User: Which surface does this minibinder cover on its target, a YpoC-like domain-containing protein from Jeotgalibacillus?

Target: MSSHKITLTDRYRHPLFFKETALELPVNSSSEYNLFQPLFNPDLQASYLSEEKPWEDIKKWVPILVEEWKVIEKSLASLYQSRSLEARPLMIEGISIFYMMLYWGNGRPVDLSGWEESVNDLLITCVNVHERLSFVMTRPDSYFAFIQLREMIGELHKLISKHLIMANKKTPG

Starting binder: MNEKELAAMIMALAMLLQAMRKSGVDDSKAYKEAEKLLDELEEEFEEYNIEEEDEEEEEEEEE

Modelled complex:
């Protein structure tokens, strides 16, 4: 498969998601079907390969993210019920979905390294997003983190959906 | 302590630990003891919730 080597710019540089700043991006593949290899692939495709900007088409992208979250959520619930130690990789994927929903829902590309400041500029957020996301990022293995993440994604989905309905009612013309 | 109070304590302690990390005191004995307490509260929350989760979240799995 063809790939394109990139060096991550500062906003992607968070060790929870990327242990190195050098990455290979897949070329000639539809990013709708690849959210996690690499993590944030649709955001990276737009930034480095001039592909579609998902934050400009959230009517398309939010359902894609929610559908994938439902799959991940079911797997996580099962892993925690069995007390499996393998929840961390799925939690990281789930957190990446939350970032994509959060930033794309506000018309912006993701900001991973600067999120603590940039989240304050977002109009569409969940309750106590700063505290809750901080917990989840710090303790991603935690069952409590899974509960917080699940609730945050659900809250955010409802708010983004409401925003889209309200935007349709105010269509220019 | 009920589940809602336990969740509130977990978040409050986590916020305190975050503030201590940002202030550069995450190497102190007080920080390490608070971190251990947080671990214990999270274990209690998990045990509490696993028994109740089967009854309350079956409808959606999501919420």
């Amino acid at each position: 498969m063809s790939s394109h080597k990139i060096t991550l710019t500062d906003r992607y540089r968070h060790p929870l998601f990327f242990k190195e700043t050098a990455l290979e991006l897949p070329v000639n593949s539809s990013s709708e079907y690849n959210l996690f290899q690499p993590l944030f692939n649709p955001d990276l495709q737009a930034s480095y390969l001039s592909e579609e900007k998902p934050w400009e088409d959230i009517k398309k992208w939010v359902p894609i993210l929610v559908e994938e979250w439902k799959v991940i959520e079911k797997s996580l619930a099962s892993l925690y019920q069995s007390r499996s130690l393998e929840a961390r990789p799925l939690m990281i994927e789930g957190i990446s979905i939350f970032y994509m929903m959060l930033y794309w829902g506000n018309g912006r590309p993701v900001d991973l390294s600067g999120w603590e400041e940039s989240v304050n500029d977002l109009l569409i957020t969940c309750v106590n997003v700063h505290e809750r996301l901080s917990f989840v990022m710090t303790r991603p293995d935690s069952y409590f983190a899974f509960i917080q993440l699940r609730e945050m994604i659900g809250e955010l989905h409802k708010l983004i959906s409401k925003h889209l309905i309200m935007a349709n009612k105010k269509t220019p013309g | 302590m009920n589940e809602k109070e336990l969740a509130a304590m977990i978040m409050a302690l986590a916020m305190l630990l975050q503030a201590m990390r940002k202030s550069g005191v995450d190497d102190s004995k007080a920080y390490k003891e608070a971190e251990k307490l947080l671990d214990e509260l999270e274990e209690e929350f998990e045990e509490y919730n696993i028994e109740e989760e089967d009854e309350e979240e079956e409808e959606e799995e999501e919420e």

Reply: It covers a mostly helical patch where the target's aromatic Phe135, Tyr143 and Phe144 lie beside charged Glu131 and Arg139. The structures and binding changes described here all come from computer prediction, with no laboratory measurement. The binder has two helices and 63 residues, so any higher residue number belongs to the target.

User: What does p.Asn49Glu do?

Reply: Asn49, in the binder's second helix, rests against the target's Tyr143. Predicted binding is weaker with the replacement. Glu49 finds no lasting partner, and losing the ring contact probably outweighs the contacts Leu38 and Glu42 gain with Phe135. The starting design remains the reference, the best so far, on which each round builds.

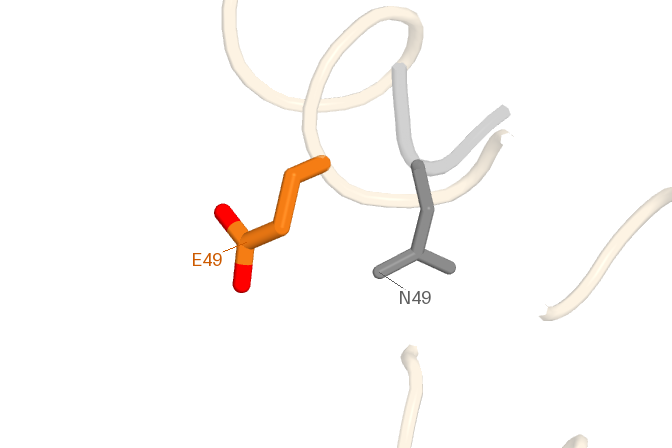
The site of p.Asn49Glu is shown with the old side chain gray and the new orange; target residues, blue in close-ups, are too distant to appear. These views use one predicted model apiece and draw its polar contacts as dashes; only those that persist from model to model count as bonds in the text.

User: And p.Ala14Phe?

Reply: Ala14, in the first helix, touches the target's Phe135. The modelled interface improves, and this becomes the reference. Phe14 reaches Ser134, Thr138 and Arg139 as well, suggesting that its ring covers surface a methyl group leaves open.

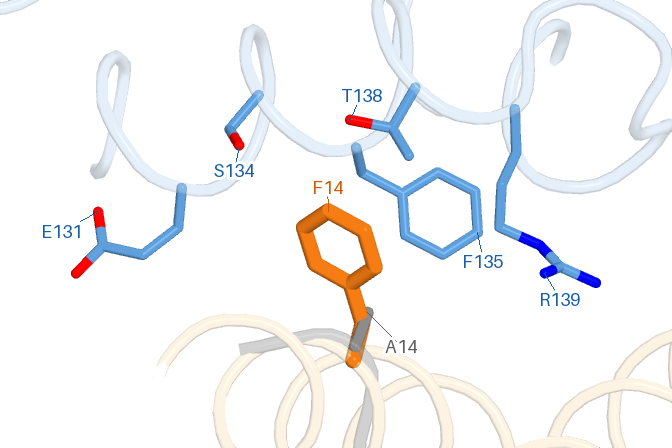
The replacement p.Ala14Phe is shown with target Glu131, Ser134, Phe135, Thr138 and Arg139.

User: What about p.Gln18Lys/p.Asn49His/p.Glu62Asp?

Reply: Gln18 in the first helix hydrogen-bonds to Ser134, Asn49 now both touches and hydrogen-bonds to Tyr143, and Glu62 in the tail has no stable contact. Predicted binding is essentially unchanged, so the reference stays. Lys18 and His49 preserve those interactions, which may explain the tie, and a new salt bridge from Lys18 to Glu116 brings no evident gain.

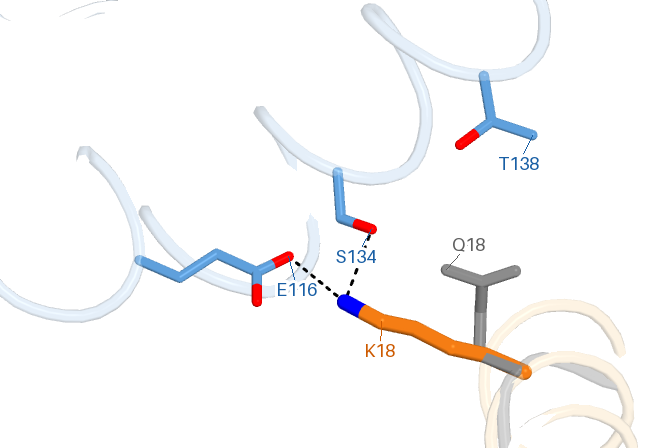
Target Glu116, Ser134 and Thr138 appear around p.Gln18Lys.

User: How does p.Leu38Phe/p.Glu46Pro/p.Asn49Leu fare?

Reply: In the second helix, Leu38 leans on Arg139, while Glu46 and Asn49 meet Tyr143. The combination is strongly disfavored by the calculation and is dropped. The binder shifts: Phe38 adds Phe135, Leu49 keeps Tyr143 without the hydrogen bond, and Pro46 loses contact. Glu3 reaches the target, but Met11, Phe14 and Phe45 each lose a partner. Proline may distort the helix, though this round cannot single it out.

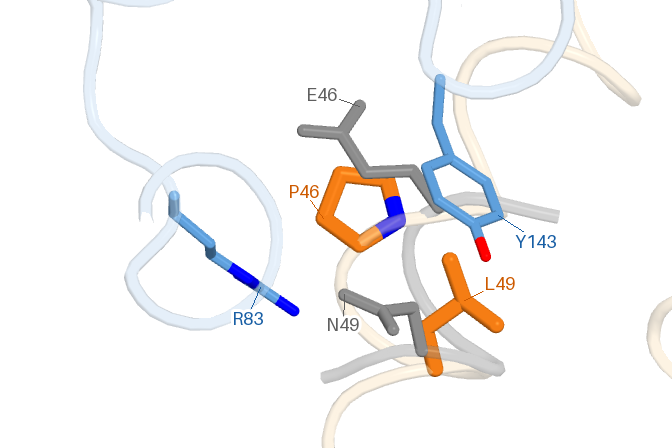
The pair p.Glu46Pro/p.Asn49Leu is drawn with target Arg83 and Tyr143.

User: What happens with p.Ala7Thr/p.Glu46Gln/p.Ile50Glu?

Reply: Ala7 in the first helix touches Phe144; in the second, Glu46 touches Tyr143 and Ile50 grazes Arg83. This variant is expected to be a stronger binder and becomes the reference. Thr7 keeps Phe144, Gln46 adds contact with Arg83 and a hydrogen bond to Tyr80's backbone, and Glu50 forms a salt bridge with Arg83, although Phe14 loses Arg139. Better polar pairing around Arg83 is a plausible cause, but the credit belongs to the set.

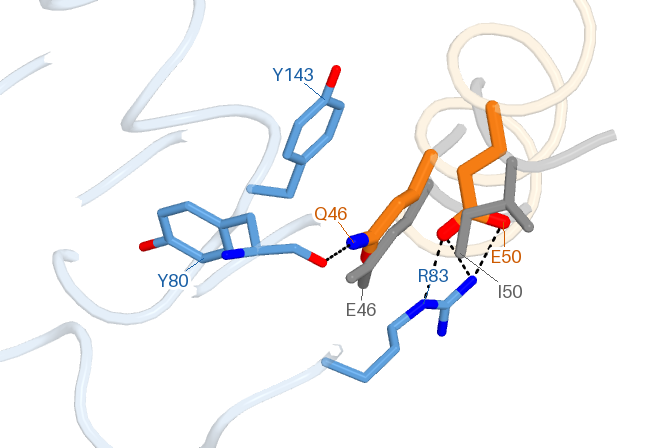
Target Tyr80, Arg83 and Tyr143 accompany p.Glu46Gln/p.Ile50Glu.

User: And p.Asp39Asn/p.Glu42Leu/p.Glu62Asn?

Reply: Asp39 and Glu42 in the second helix both form salt bridges with Arg139. Glu42 also touches Phe135 and hydrogen-bonds to Ser142, while Glu62 is free. The modelled interface deteriorates sharply, and the reference stands. The binder sits differently, with Asn39 and Leu42 against Glu131 and Leu42 also on Phe135. Removing both acids may release the hold on Arg139.

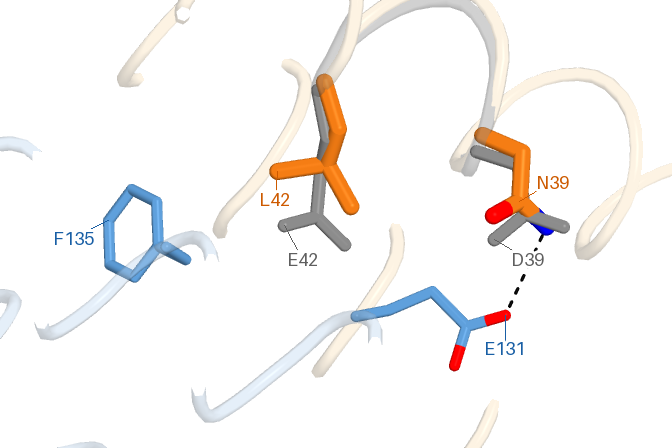
The pair p.Asp39Asn/p.Glu42Leu is shown with target Glu131 and Phe135.

User: What does p.Glu42Leu do alone?

Reply: It removes the same glutamate, with its links to Arg139, Ser142 and Phe135. The replacement is predicted to be harmless, though it is not kept. Leu42 lies against Phe135 and Phe144, while Leu38 loses Arg139. Hydrophobic contact may compensate for the polar bonds, with Asp39 still available to the arginine.

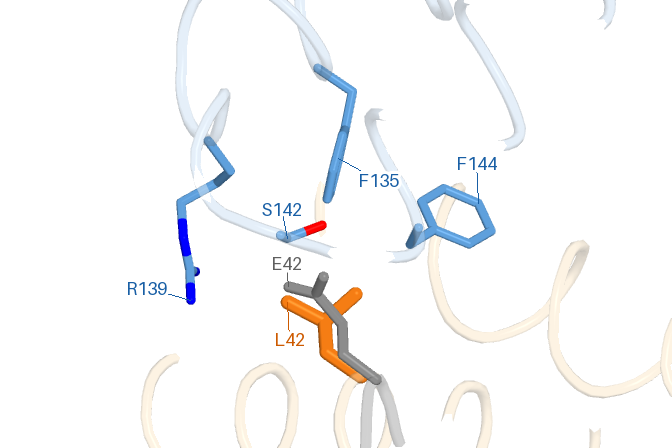
Target Phe135, Arg139, Ser142 and Phe144 surround p.Glu42Leu.

User: What about p.Phe14Gln/p.Met15Phe/p.Asp39Met?

Reply: Phe14 covers Ser134, Phe135 and Thr138, neighboring Met15 touches Glu131, and Asp39 pairs with Arg139. Predicted binding is much weaker, so the set is discarded. Gln14 retains only Phe135, Phe15 has no lasting contact, and Met39 merely brushes Arg139. Lost packing and lost charge pairing probably both contribute.

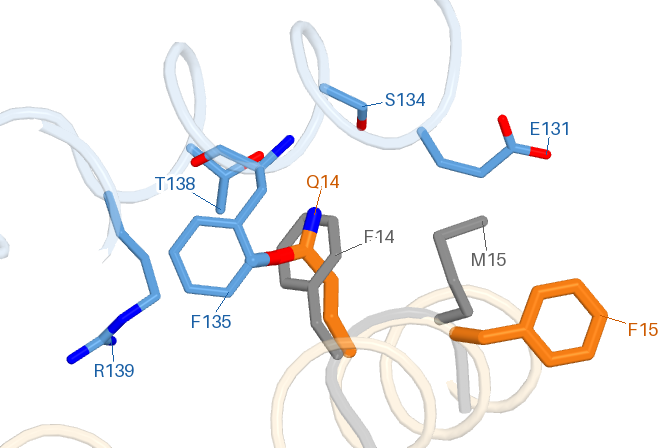
The pair p.Phe14Gln/p.Met15Phe appears with target Glu131, Ser134, Phe135, Thr138 and Arg139.

User: And p.Glu62Asn by itself?

Reply: Glu62 has no regular partner on the target. The calculation is indifferent, and the reference stays. Asn62 is equally unengaged. Since p.Glu42Leu is also tolerated alone, their earlier setback with p.Asp39Asn points to losing Asp39, either by itself or in combination.

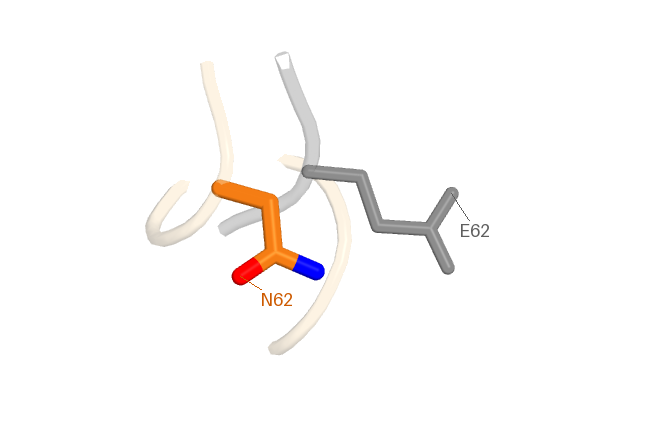
The site of p.Glu62Asn is shown, with no target residue near enough to draw.

User: How about p.Met15Leu?

Reply: Met15 lies against the target's Glu131. Predicted binding holds level, and methionine stays. Leu15 makes the same contact, so either aliphatic side chain seems adequate.

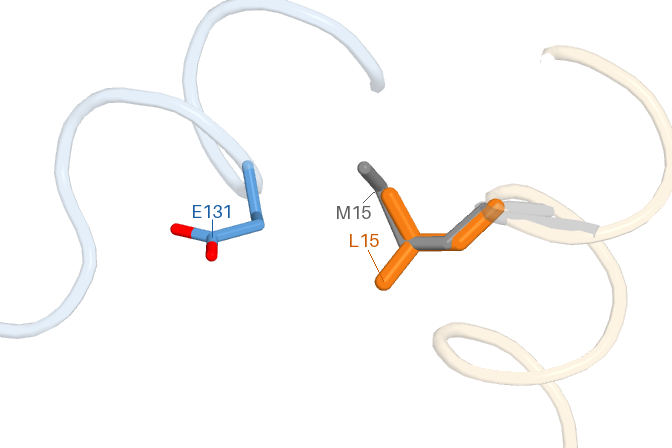
Target Glu131 is drawn beside p.Met15Leu.

User: What comes of p.Thr7Ile/p.Leu38Arg/p.Glu43Ala?

Reply: Thr7 touches Phe144, Leu38 touches Arg139, and Glu43 in the second helix forms a salt bridge with Arg83. Together they are predicted to be harmful replacements and are left behind. Ile7 keeps Phe144, but Arg38 puts positive charge against Arg139, and Ala43 loses the bridge. Either electrostatic change could be responsible.

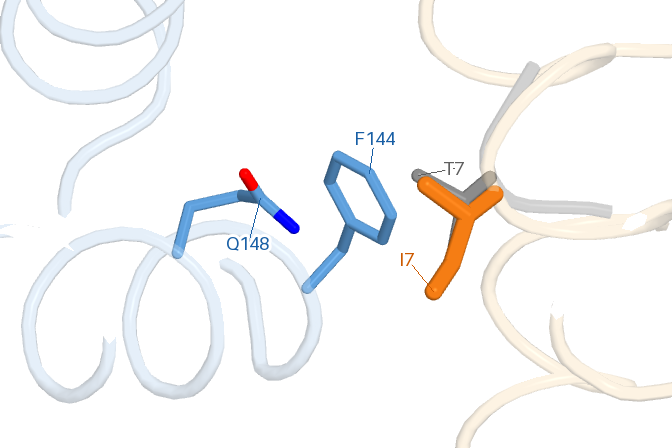
The replacement p.Thr7Ile appears with target Phe144 and Gln148.

User: And p.Leu38Gln/p.Glu43Trp/p.Glu53Ile?

Reply: Leu38 meets Arg139, Glu43 pairs with Arg83, and Glu53, farther along that helix, skims Tyr143. This variant is expected to be a weaker binder and is not adopted. Gln38 still meets Arg139, but Trp43 only grazes Arg83, Gln46 loses that arginine, and Ile53 is unengaged. A looser hold on Arg83 is a likely contributor.

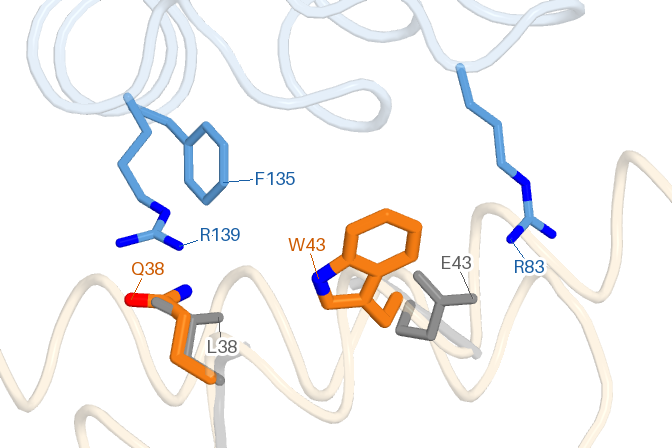
Target Arg83, Phe135 and Arg139 are shown with p.Leu38Gln/p.Glu43Trp.

User: What does p.Phe14His/p.Met15Arg/p.Glu42Lys do?

Reply: Phe14 sits on Ser134, Phe135 and Thr138, Met15 on Glu131, and Glu42 among Phe135, Arg139 and Ser142. The calculation heavily disfavors the set, leaving the reference in place. The binder cannot be placed reliably, so contacts offer no explanation. Added positive charge near Arg139 and a more polar ring at 14 are possible causes.

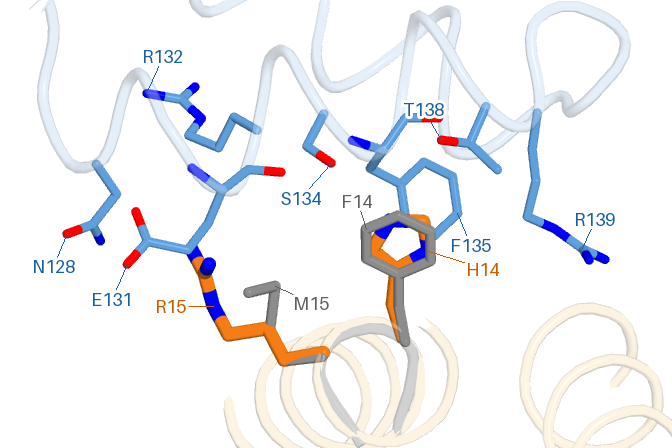
The pair p.Phe14His/p.Met15Arg is overlaid on the reference's position, near target Glu131, Ser134, Phe135, Thr138 and Arg139.

User: What about p.Glu61Val?

Reply: Glu61, at the end of the second helix, makes no persistent target contact. The replacement is predicted to be neutral and is not retained. Val61 makes none either, presumably because it lies outside the interface.

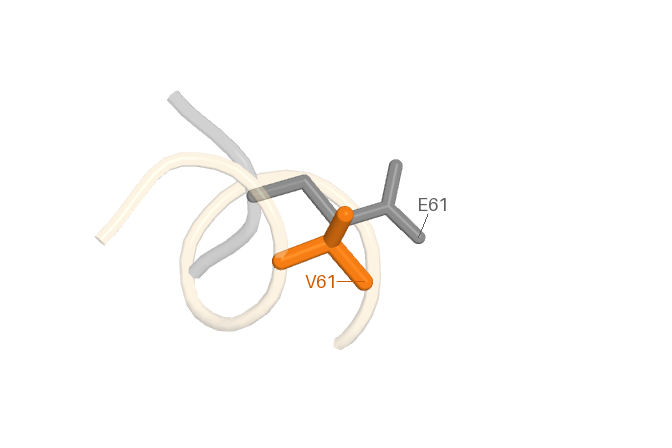
The site of p.Glu61Val appears with no target residue in drawing range.

User: And p.Thr7Gln/p.Phe45Met/p.Asn49Val?

Reply: Thr7 touches Phe144, Asn49 touches Tyr143, and Phe45 in the second helix spans Tyr143, Phe144 and Ile147. The modelled interface deteriorates, so the reference holds. Gln7 keeps Phe144 and Val49 adds Gln81, but Met45 reaches only Tyr143. Gln18 also loses Ser134, and Gln46 loses Tyr143. A flexible methionine may fill this hydrophobic patch less well than a ring, though its effect is not isolated.

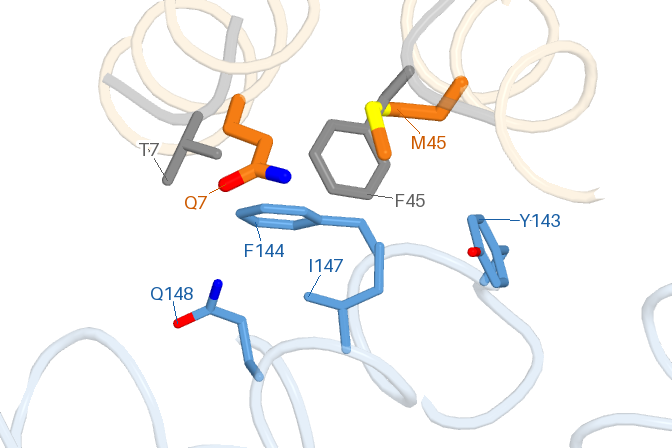
Target Tyr143, Phe144, Ile147 and Gln148 accompany p.Thr7Gln/p.Phe45Met.

User: How does p.Glu42Asp fare?

Reply: Glu42 touches Phe135, pairs with Arg139 and hydrogen-bonds to Ser142. Predicted binding is about the same, and glutamate stays. The shorter Asp42 gives up Phe135 and Arg139 but keeps Ser142 and hydrogen-bonds to the backbone of Tyr143 and Phe144. These bonds may offset the losses, which include Gln18's bond to Ser134.

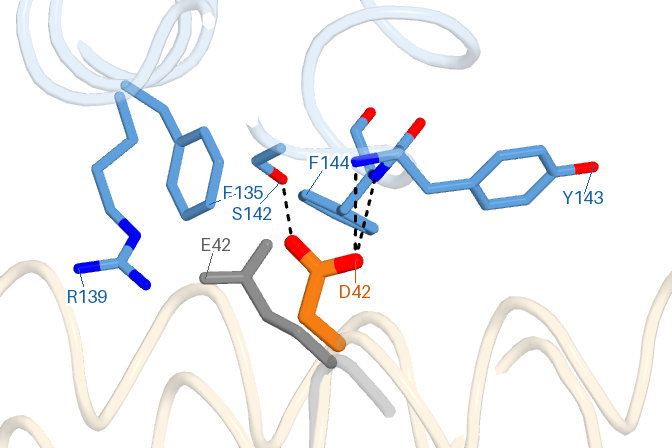
The replacement p.Glu42Asp is drawn with target Phe135, Arg139, Ser142, Tyr143 and Phe144.

User: What happens with p.Ile10Tyr/p.Met11Phe/p.Gln18Asp?

Reply: In the first helix, Ile10 and Met11 both press against Phe135 and Phe144, Met11 also meets Glu131, and Gln18 bonds to Ser134. Predicted binding is far weaker, and the set is dropped. No dependable arrangement emerges, so crowding by the two new rings is only a guess.

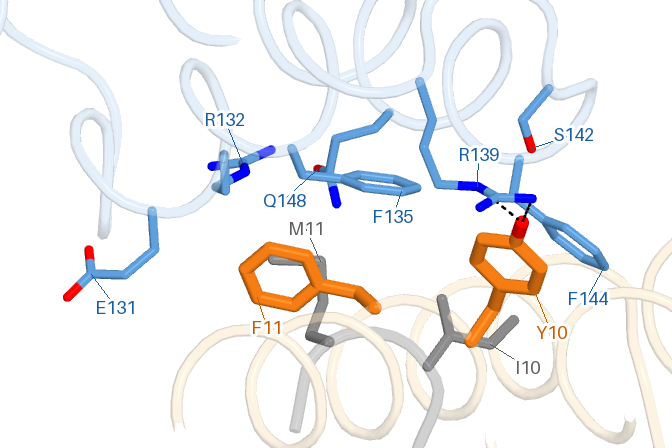
The pair p.Ile10Tyr/p.Met11Phe appears with target residues including Glu131, Phe135 and Phe144.

User: And p.Phe14Leu/p.Glu42Gln/p.Glu47Met?

Reply: Phe14 covers Ser134, Phe135 and Thr138, Glu42 engages Phe135, Arg139 and Ser142, and Glu47 in the second helix brushes Arg83. The combination is predicted to be very harmful and is not kept. Its placement is too uncertain to read contacts from. Position 42 tolerates leucine and aspartate, which makes losing the ring at 14 a suspect, though an unproven one.

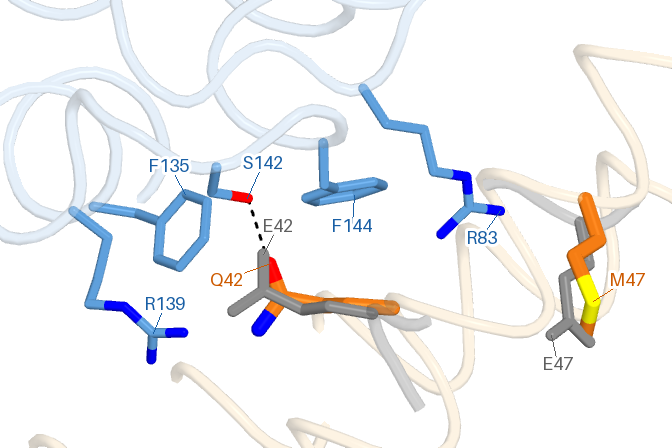
Target Arg83, Phe135, Arg139, Ser142 and Phe144 are drawn with p.Glu42Gln/p.Glu47Met.

User: Which design comes out best overall?

Reply: The one carrying p.Ala7Thr/p.Ala14Phe/p.Glu46Gln/p.Ile50Glu. It is expected to be a much stronger binder than the start, and its interface is modelled with confidence.

Final binder: MNEKELTAMIMALFMLLQAMRKSGVDDSKAYKEAEKLLDELEEEFQEYNEEEEDEEEEEEEEE

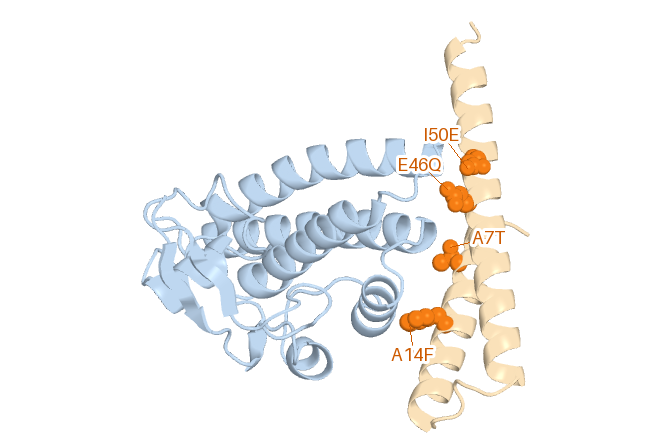
The whole final complex shows the target in pale blue and the binder in pale orange, with side chains that differ from the start as orange spheres.

User: So what does this target want from a binder?

Reply: The predictions favor a hydrophobic center flanked by acids. Phenylalanine at binder position 14, over the target's Ser134, Phe135 and Thr138, is the only gain traced to a single replacement. Binder Ile10 and Met11 cover Phe135 and Phe144, while aromatic Phe45 spans Tyr143, Phe144 and Ile147.

Around that center, they favor binder Asp39 and Leu38 at the target's Arg139, and Glu43, Gln46 and Glu50 at Arg83, although this evidence comes from combined replacements. Position 49 seems to need a side chain that stays on Tyr143, as asparagine and histidine do and glutamate does not. Position 42 accepts leucine or aspartate, position 15 accepts leucine, and the changes at 61 and 62 matter little.

The disfavored combinations suggest avoiding proline within the second helix, positive charge near Arg139, removal of the acids facing either arginine, bulky rings at 10 and 11, and loss of the phenylalanines at 14 and 45.